Seventeen-residue numbering aside

Target, a DUF995 domain-containing protein from Ralstonia: MGVALLCVSTVAFAQSEFKHLSAAEIKKAIVGKKLTDGAHWSDKFMPDGTLESIMHGQVQNGRWSVRGGQLCMAYPERKKTAEECYEVWRRGQVLEYRRDGVGIAQGDLVNK

Starting antibody Fv, with VH and VL each numbered sequentially: VH: EVQLVESGGGLVQPGGSLRLSCAASGYNIRYFDTHWVRQAPGKGLEWIGGINPGRGFTIFSPKFKGRFTISADTSKNTAYLQMNSLRAEDTAVYYCARFPSLISSGYWGQGTLVTVSS VL: DIQMTQSPSSLSASVGDRVTITCRASSSLSGNLVHWYQQKPGKAPKLLIYSTSNLESGVPSRFSGSRSGTDFTLTISSLQPEDFATYYCQQYGKSETFGQGTKVEIK

Co-folded model of the target and the binder:
Amino acid sequence: MGVALLCVSTVAFAQSEFKHLSAAEIKKAIVGKKLTDGAHWSDKFMPDGTLESIMHGQVQNGRWSVRGGQLCMAYPERKKTAEECYEVWRRGQVLEYRRDGVGIAQGDLVNK
Amino acid sequence: EVQLVESGGGLVQPGGSLRLSCAASGYNIRYFDTHWVRQAPGKGLEWIGGINPGRGFTIFSPKFKGRFTISADTSKNTAYLQMNSLRAEDTAVYYCARFPSLISSGYWGQGTLVTVSS
Amino acid sequence: DIQMTQSPSSLSASVGDRVTITCRASSSLSGNLVHWYQQKPGKAPKLLIYSTSNLESGVPSRFSGSRSGTDFTLTISSLQPEDFATYYCQQYGKSETFGQGTKVEIK
């Protein structure tokens, strides 16, 4: 009579929790993809490091990179040219930008 | 505790200018939209525009382009509404707000009254 | 620019009545998300419902939000005396447009 290992794994919330992505995992997740909340904003990450961001229907062109395990974005054509960097956390096809322990934005990864 | 506090309202002559401030505490405005909404006496809410300082986005309702500008000073955690060429119809309570998103709460200030009158 | 047409502009109802307020978007919205606010005289708007149907913390469960196509609805299932107020919808997304408001008066 074996142990009742029949429990399967209904498991799981196997990860209903977000995972903090490494630099390599960030690149793999976002390159050639768009992150969007479906309503308010989107960020499109082109393989050449260009970035197309939309907020309130307004398009802004910028650059993205991954440095120090963070996703960094800058918009050189704006008056403020400061680079902003975020931790990226993932749950399935959902990414969340975090800064200083605070969730800033959450969106779904979509193919173009 | 998150708070937004507007200031800078008051009585101003037609044709004058006024700068309103929205001081935020309990979060960093660099990473969120800050919006301005006004309400004329006895009237509804009217969205003016907003700013996302970290991304450098500024957006206006079409009605307000040209006379009003929005800016922020992230070192003071404060957003601004600059109003020029003021008219009597600009008399209103002016609110600053952060609107809710999927993962973050919304907040409103208490409002500051602007009266444009001779 | 997307218009939010709110109806009715005012209504009178008795305590215990079911009250329904509608906002119609002028065109299809990506996401089609709407926030609902209550405002009492002299006060800032208070969030009731965010993202169409999510009840804000601390808001009584008699308030609910729903959507059918381009129509967004706020329902008060059993009107209470403290629900005398003006209600606004707000489009979330491309622009942050408010509806014109609905004044709810208790008979």
């Amino acid at each position: 009579m074996g142990v009742a290992l029949l429990c399967v794994s209904t498991v799981a919330f196997a990860q209903s929790e977000f995972k903090h992505l490494s630099a390599a995992e960030i690149k793999k997740a976002i390159v050639g993809k768009k992150l969007t909340d479906g309503a308010h904003w989107s960020d499109k990450f082109m393989p050449d490091g260009t970035l197309e961001s939309i907020m309130h229907g307004q398009v802004q062109n910028g650059r993205w990179s991954v440095r120090g395990g963070q996703l960094c974005m800058a918009y050189p054509e704006r008056k403020k040219t400061a680079e902003e960097c975020y931790e990226v956390w993932r749950r399935g096809q959902v990414l969340e930008y975090r800064r200083d322990g605070v969730g800033i934005a959450q969106g779904d990864l979509v193919n173009k | 505790e998150v708070q937004l506090v507007e200031s800078g309202g008051g009585l101003v002559q037609p044709g004058g200018s006024l700068r309103l401030s929205c001081a935020a505490s309990g979060y960093n405005i660099r990473y969120f939209d800050t919006h301005w909404v006004r309400q004329a006496p006895g009237k509804g809410l009217e969205w003016i525009g907003g700013i996302n300082p970290g991304r450098g986005f500024t957006i206006f309702s079409p009605k307000f382009k040209g006379r009003f500008t929005i800016s922020a000073d992230t070192s003071k955690n404060t957003a601004y509404l600059q109003m020029n060429s003021l008219r009597a119809e600009d008399t209103a309570v002016y609110y600053c707000a952060r609107f809710p998103s999927l993962i973050s709460s919304g907040y409103w200030g208490q409002g500051t009254l602007v009266t444009v009158s001779s | 620019d997307i218009q939010m047409t709110q109806s009715p502009s005012s209504l009178s109802a008795s305590v215990g009545d079911r009250v329904t307020i509608t906002c119609r978007a002028s065109s299809s919205l990506s996401g089609n998300l709407v926030h609902w606010y209550q405002q009492k005289p002299g006060k800032a708007p208070k969030l009731l419902i965010y993202s169409t149907s999510n009840l804000e913390s601390g808001v009584p469960s008699r308030f609910s939000g729903s959507r059918s196509g381009t129509d967004f609805t706020l329902t008060i299932s059993s009107l209470q005396p403290e629900d005398f107020a003006t209600y606004y919808c707000q489009q979330y997304g491309k622009s942050e447009t408010f509806g014109q408001g609905t004044k709810v008066e208790i008979k």

Nothing was tested at the bench: all structures and effects on binding were computed predictions.

The first step made two mutations, F to S at VH position 57 and E to Q at VL position 96. VH F57 had rested against the target's M55 and Q60, and VL E96 had hydrogen-bonded to its H56. The variant ranked far worse than the start and could not be placed reliably on the target. Losing an aromatic surface and a charge together may have loosened the hold around M55 and H56, but the two effects could not be separated.

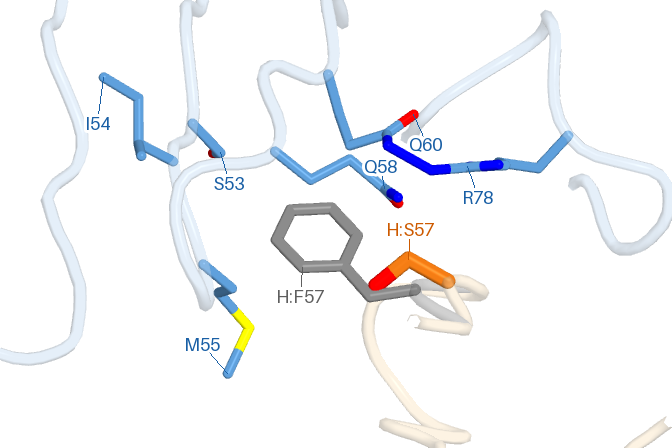
F to S at VH position 57, overlaid on the earlier pose near target M55 and Q60, with the old side chain gray, the new one orange and target residues blue. These views use one predicted model apiece and draw its polar contacts as dashes; the discussion ignores those that don't recur across predictions.

Step 2 combined F to E at VH position 57, L to F at VL position 33 and Y to L at VL position 92. The old residues had lain against target M55 and Q60, A39, and H40, respectively. By the score the result was far inferior, and its pose was uncertain. A carboxylate is a poor partner for methionine, which offered one possible reason.

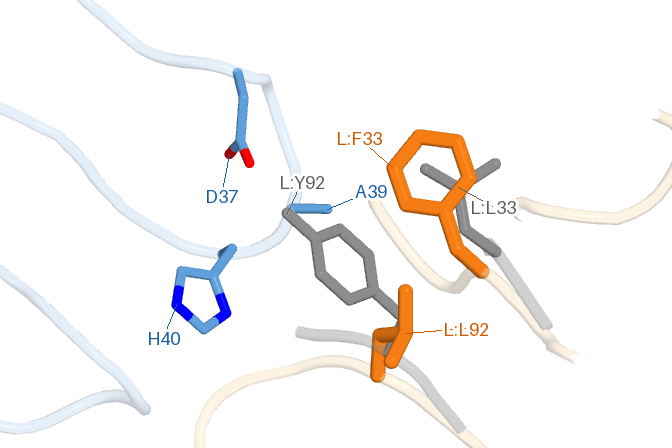
L to F at VL position 33 and Y to L at VL position 92, overlaid on the earlier pose near target A39 and H40.

Step 3 tried Y to F at VH position 31 and I to L at VH position 103. Y31 had touched target Y86, R99 and I104, with a hydrogen bond to R99, while I103 had covered the target's strand residues E96, G103, A105 and Q106. This pair ranked far worse. The antibody sat differently, with F31 on the patch I103 had held and L103 beside target D37, G38 and D108. The tyrosine hydroxyl or the isoleucine's shape may have helped fix the original orientation.

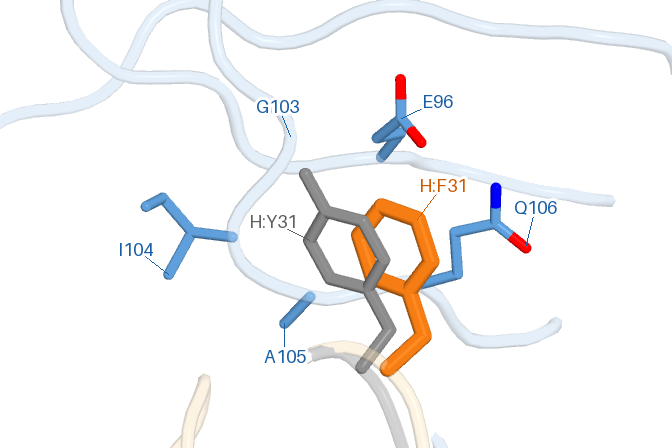
Y to F at VH position 31 near target E96 and G103 to Q106, with the old binder overlaid on the new pose.

Step 4 brought I to T at VH position 59, I to L at VH position 103 and L to V at VL position 33. These residues had contacted target H56, the strand patch and A39, respectively. The score fell far below that of the start. T59 still met H56, but L103 left the patch for target D108, V33 made no lasting contact, and VH Y31 lost its bond to R99. Even conservative swaps, taken together, apparently spoiled the fit.

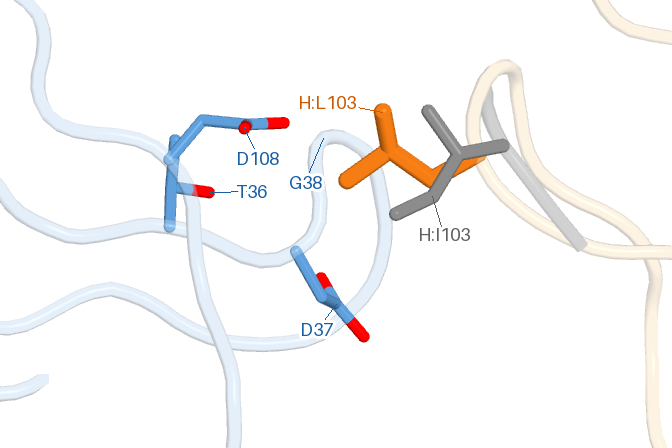
I to L at VH position 103 near target G38 and D108, with the old binder overlaid on the new pose.

Step 5 introduced D to E at VH position 33, Y to D at VL position 92 and S to Y at VL position 95. D33 had hydrogen-bonded to target H40 and H56, Y92 had leaned on H40, and S95 had no regular partner. Superior by the score, this variant became the running best, and all three mutations were carried forward. E33 both bonded to and lay against H56, D92 bonded to H40, and VL K94 gained a backbone bond to H56, while Y95 stayed uninvolved. Carboxylates readily accept hydrogen bonds from histidine, a plausible source of the gain, although no mutation was tested alone.

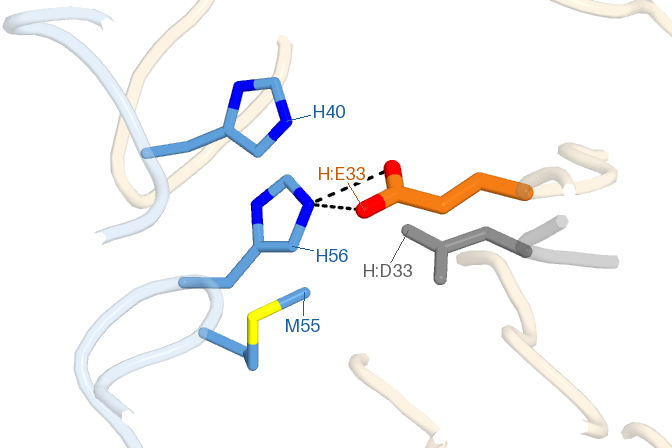
D to E at VH position 33, with target H40, M55 and H56.

In step 6 the mutations were E to M at VH position 33, G to Y at VH position 54 and Y to R at VL framework position 50. E33 had bonded to target H56, G54 had grazed E84, and Y50 had no stable contact. The design ranked far worse than the running best. Y54 settled against E84, but M33 only brushed H56, and VL G31 lost a backbone bond to target G38. The added ring probably could not repay the missing polar contacts.

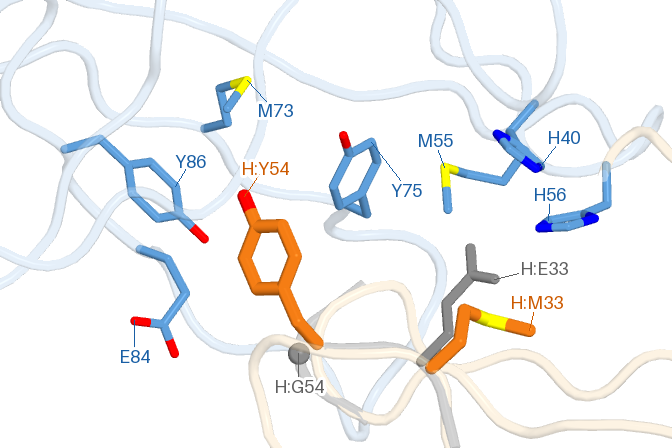
G to Y at VH position 54 and E to M at VH position 33, with target H40, H56 and E84.

Step 7 joined R to G at VH position 55, I to L at VH position 103 and K to H at VL position 94. R55 had formed a salt bridge with target D43, touched M55 and bonded to Y75. I103 had covered target G103 to Q106, and K94 had met H56 and G57. The outcome was far inferior by the score. L103 and H94 largely preserved their predecessors' contacts, whereas G55 offered only a backbone bond to target R78, making the lost arginine the likeliest cause.

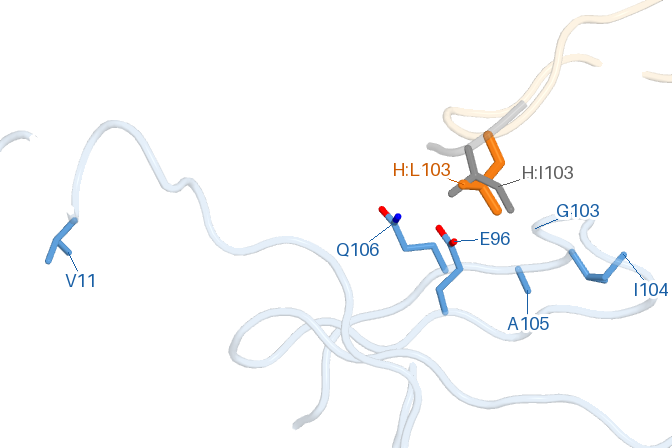
I to L at VH position 103, with target E96 and G103 to Q106.

Step 8 altered VH with R to I at position 30, Y to K at position 31 and R to Y at position 55. The arginines had paired with target E84 and D43, and Y31 had engaged R99 and I104. This variant ranked far worse, with no trustworthy placement. Removing the salt bridges while putting a positive lysine near R99 probably upset the charge match.

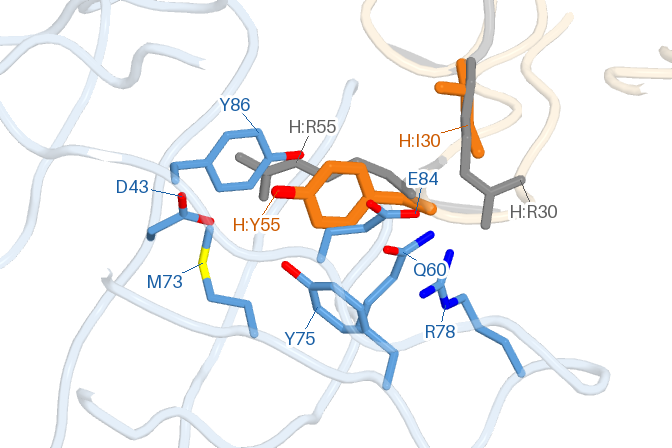
R to Y at VH position 55 and R to I at VH position 30, overlaid on the earlier pose near target D43, Y75 and E84.

Step 9 tested G to W at VH position 56, F to S at VH position 57 and E to K at VL position 96. G56 had skimmed target R78, F57 had rested on M55 and H56, and E96 had lightly touched H40 and H56. The score was about level, and the running best was retained. W56 spread over target Y75, R78, K79 and A82 to E84, S57 hydrogen-bonded to H56 and Q60, and K96 just reached H40. The tryptophan may have offset the missing phenylalanine, since the same serine had accompanied a steep fall in step 1.

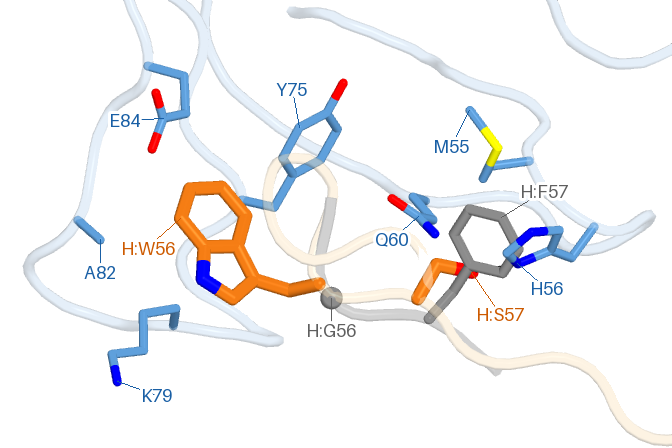
G to W at VH position 56 and F to S at VH position 57, with target M55, H56, Q60 and Y75.

Step 10 comprised Y to M at VH position 31, E to D at VH position 33 and S to T at VL position 30. Y31 had bonded to target R99 and E33 to H56, while S30 had grazed G38. The result ranked far worse. The pose shifted, M31 moved onto the strand patch, D33 lay against H40, T30 lost contact, and the salt bridge from VH R30 to E84 broke. The resemblance to step 3 suggested that Y31 helped keep the antibody in register.

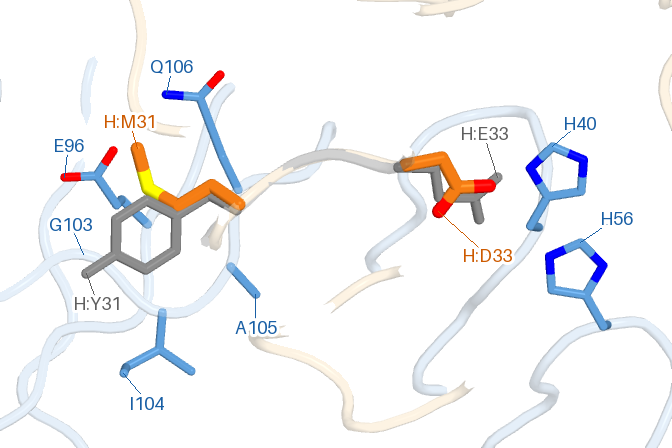
Y to M at VH position 31 and E to D at VH position 33 near target H40, H56 and I104, with the old binder overlaid on the new pose.

Step 11 made G to V at VL position 93 and K to G at VL position 94, where both residues had bonded to target H56 through their backbones. By the score it was far inferior. G94 kept its bond but lost the lysine's contact with H56 and G57, and V93 gave up its bond and touched A39. Moving the glycine may have changed the loop's preferred shape.

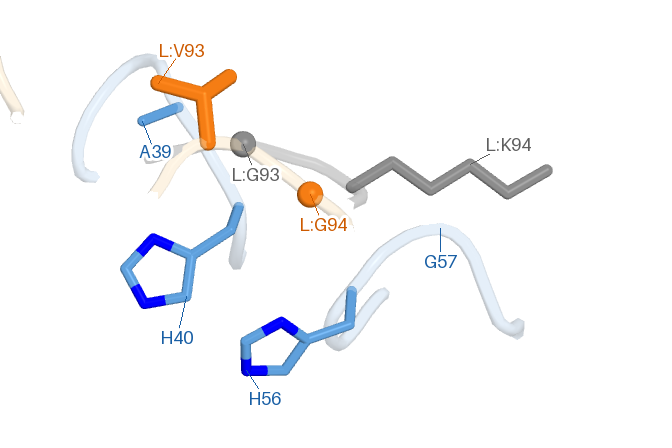
K to G at VL position 94 and G to V at VL position 93, with target A39, H56 and G57.

Step 12 paired L to G at VL position 33, which had contacted target A39, with G to V at VL position 93, the backbone partner of H56. It ranked far worse. G33 scarcely reached A39, V93 bonded to G57 instead of H56, and VH Y31 lost its bond to R99. Branched valine again seemed ill suited to glycine's place, though the missing leucine may also have counted.

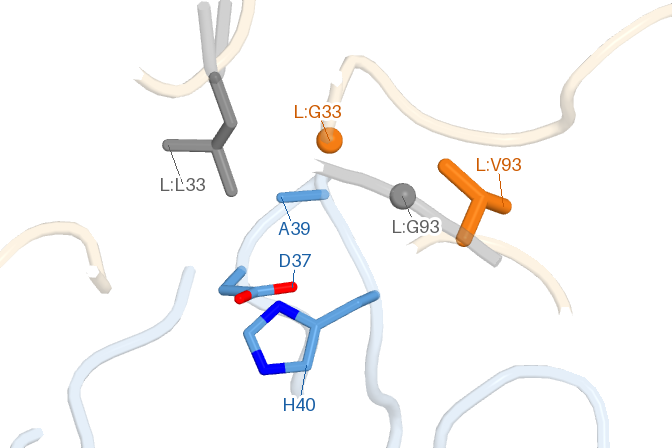
G to V at VL position 93 and L to G at VL position 33, with target D37, A39 and H40.

Step 13 changed VH by R to N at position 30, F to Y at position 32 and I to N at position 59. Their target partners had been E84, I104 and H56, respectively. The variant proved far inferior by the score. In a different pose, N30 met target G103 and I104, Y32 lacked a partner, and N59 hardly touched H56. Giving up a salt bridge while making nonpolar contacts more polar probably destabilized the old arrangement.

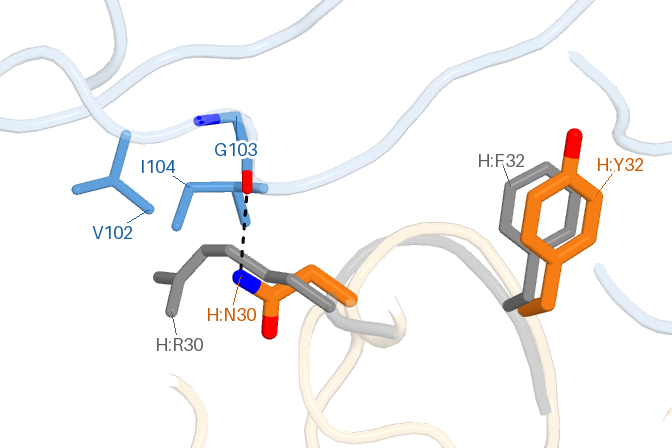
R to N at VH position 30 and F to Y at VH position 32 near target V102 to I104, with the old binder overlaid on the new pose.

Step 14 made N to Y at VH position 52 and V to F at VL position 34, neither of which had a persistent target contact in the running best. The design ranked better and became the running best, keeping both mutations. Y52 lay against target M55, VH Y31 gained a bond to E84, and VH F57 reached Q58. Aromatic rings pair well with methionine, which may explain the gain, although F34 could have acted indirectly without touching the target.

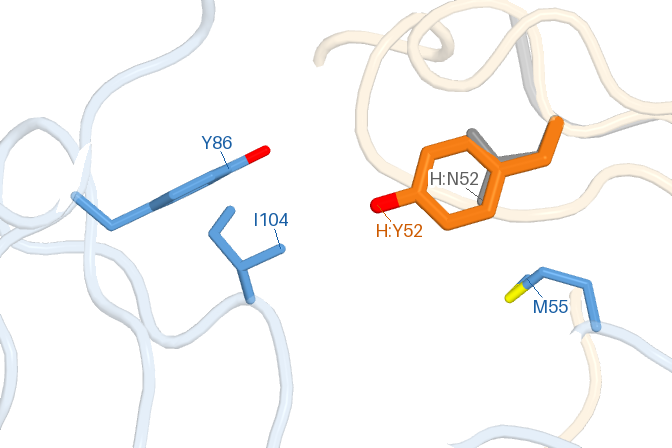
N to Y at VH position 52, with target M55, Y86 and I104.

Step 15 tried F to N at VH position 32 and P to I at VH position 53. F32 had rested on target I104, and P53 had brushed K80. The score was far inferior to that of the running best. N32 made no lasting contact, I53 only grazed target T81, and VH R55 and F57 lost some packing. Both the nonpolar ring and the proline's rigidity may have been missed.

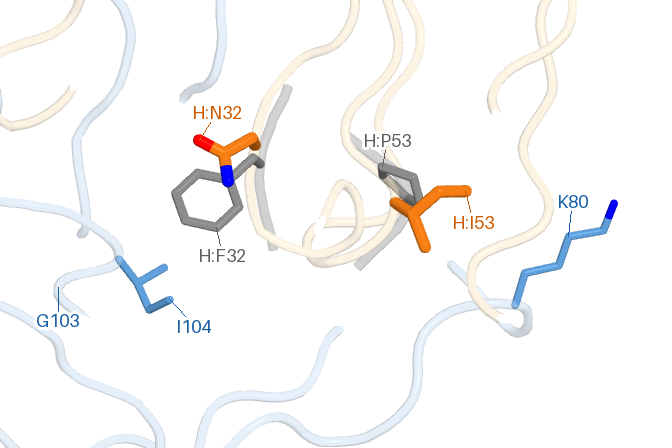
F to N at VH position 32 and P to I at VH position 53, with target K80, G103 and I104.

Step 16 combined E to D at VH position 33 with R to Y at VH position 55. E33 had bonded to target H40 and H56, and R55 had engaged D43, M55 and Y75. The variant ranked worse. The shorter D33 lost the histidines, although VH Y52 took over bonding to them. Y55 lay against M55, Q60 and Y75 but could form no salt bridge. These substitute contacts apparently compensated only in part.

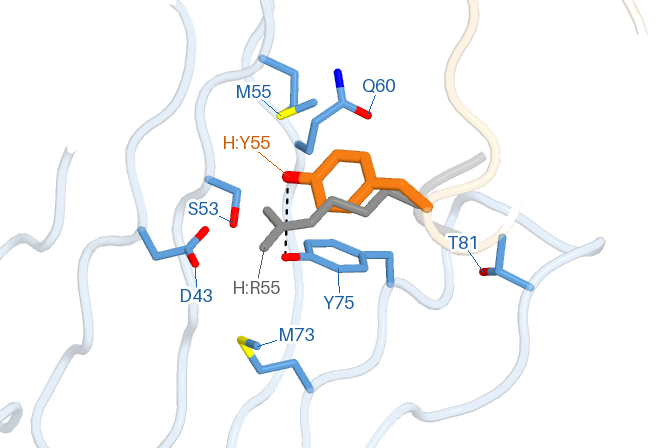
R to Y at VH position 55, with target D43, M55, Q60 and Y75.

Step 17 introduced E to S at VH position 33 and L to E at VH position 102. E33 had held the two target histidines, and L102 had touched D37 and Q106. This design ranked far worse, and neither new residue kept a stable contact. Serine was probably too short, and glutamate may have been repelled by target D37.

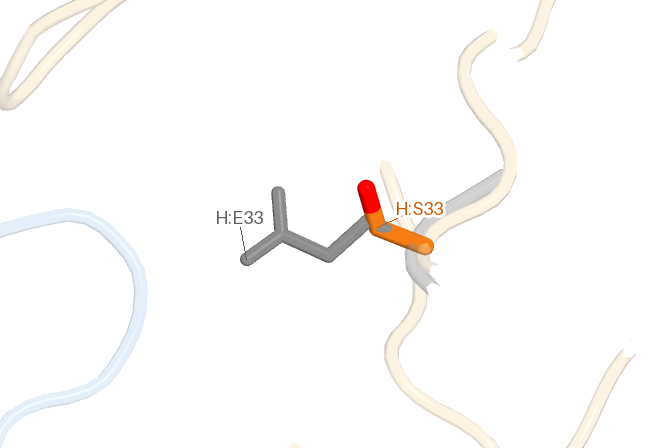
E to S at VH position 33, with the old binder overlaid on the new pose and no target residue near enough to draw.

The best design overall came from step 14. It ranked far better than the start and had a confidently predicted interface. It carried E33 and Y52 in VH and F34, D92 and Y95 in VL.

Its sequence was: VH: EVQLVESGGGLVQPGGSLRLSCAASGYNIRYFETHWVRQAPGKGLEWIGGIYPGRGFTIFSPKFKGRFTISADTSKNTAYLQMNSLRAEDTAVYYCARFPSLISSGYWGQGTLVTVSS VL: DIQMTQSPSSLSASVGDRVTITCRASSSLSGNLFHWYQQKPGKAPKLLIYSTSNLESGVPSRFSGSRSGTDFTLTISSLQPEDFATYYCQQDGKYETFGQGTKVEIK

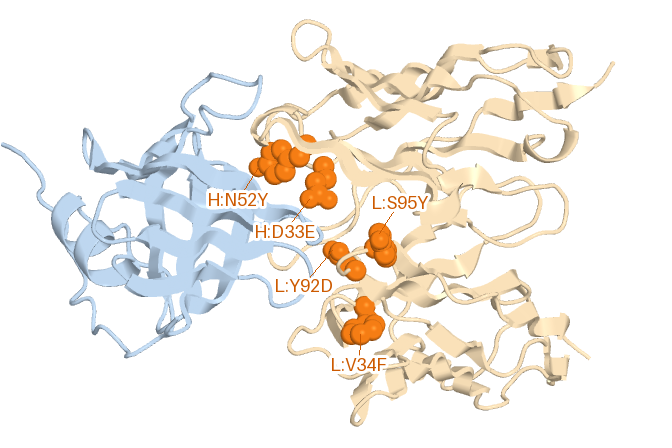
The whole final complex, target pale blue and binder pale orange, with side chains that differ from the start as orange spheres.

Because mutations always came in groups, the preferences at single positions remained inferences. The predictions favored hydrogen-bond partners for target H40 and H56: glutamate at VH 33, aspartate at VL 92 and the backbone of VL G93 and K94. They favored arginines at VH 30 and 55 opposite E84 and D43, tyrosine at VH 31 beside R99, and aromatic VH Y52 and F57 around M55, though serine at 57 was tolerated in a variant with tryptophan at 56. Nonpolar side chains suited the rest, with VH F32 and I103 on the strand around target I104, VH I59 on H56, VH L102 by Q106 and VL L33 on A39. The predictions argued against shortening or neutralizing VH E33, removing either arginine, replacing VH Y31, and putting valine at VL 93. Even leucine at VH 103 appeared only in designs that ranked far worse.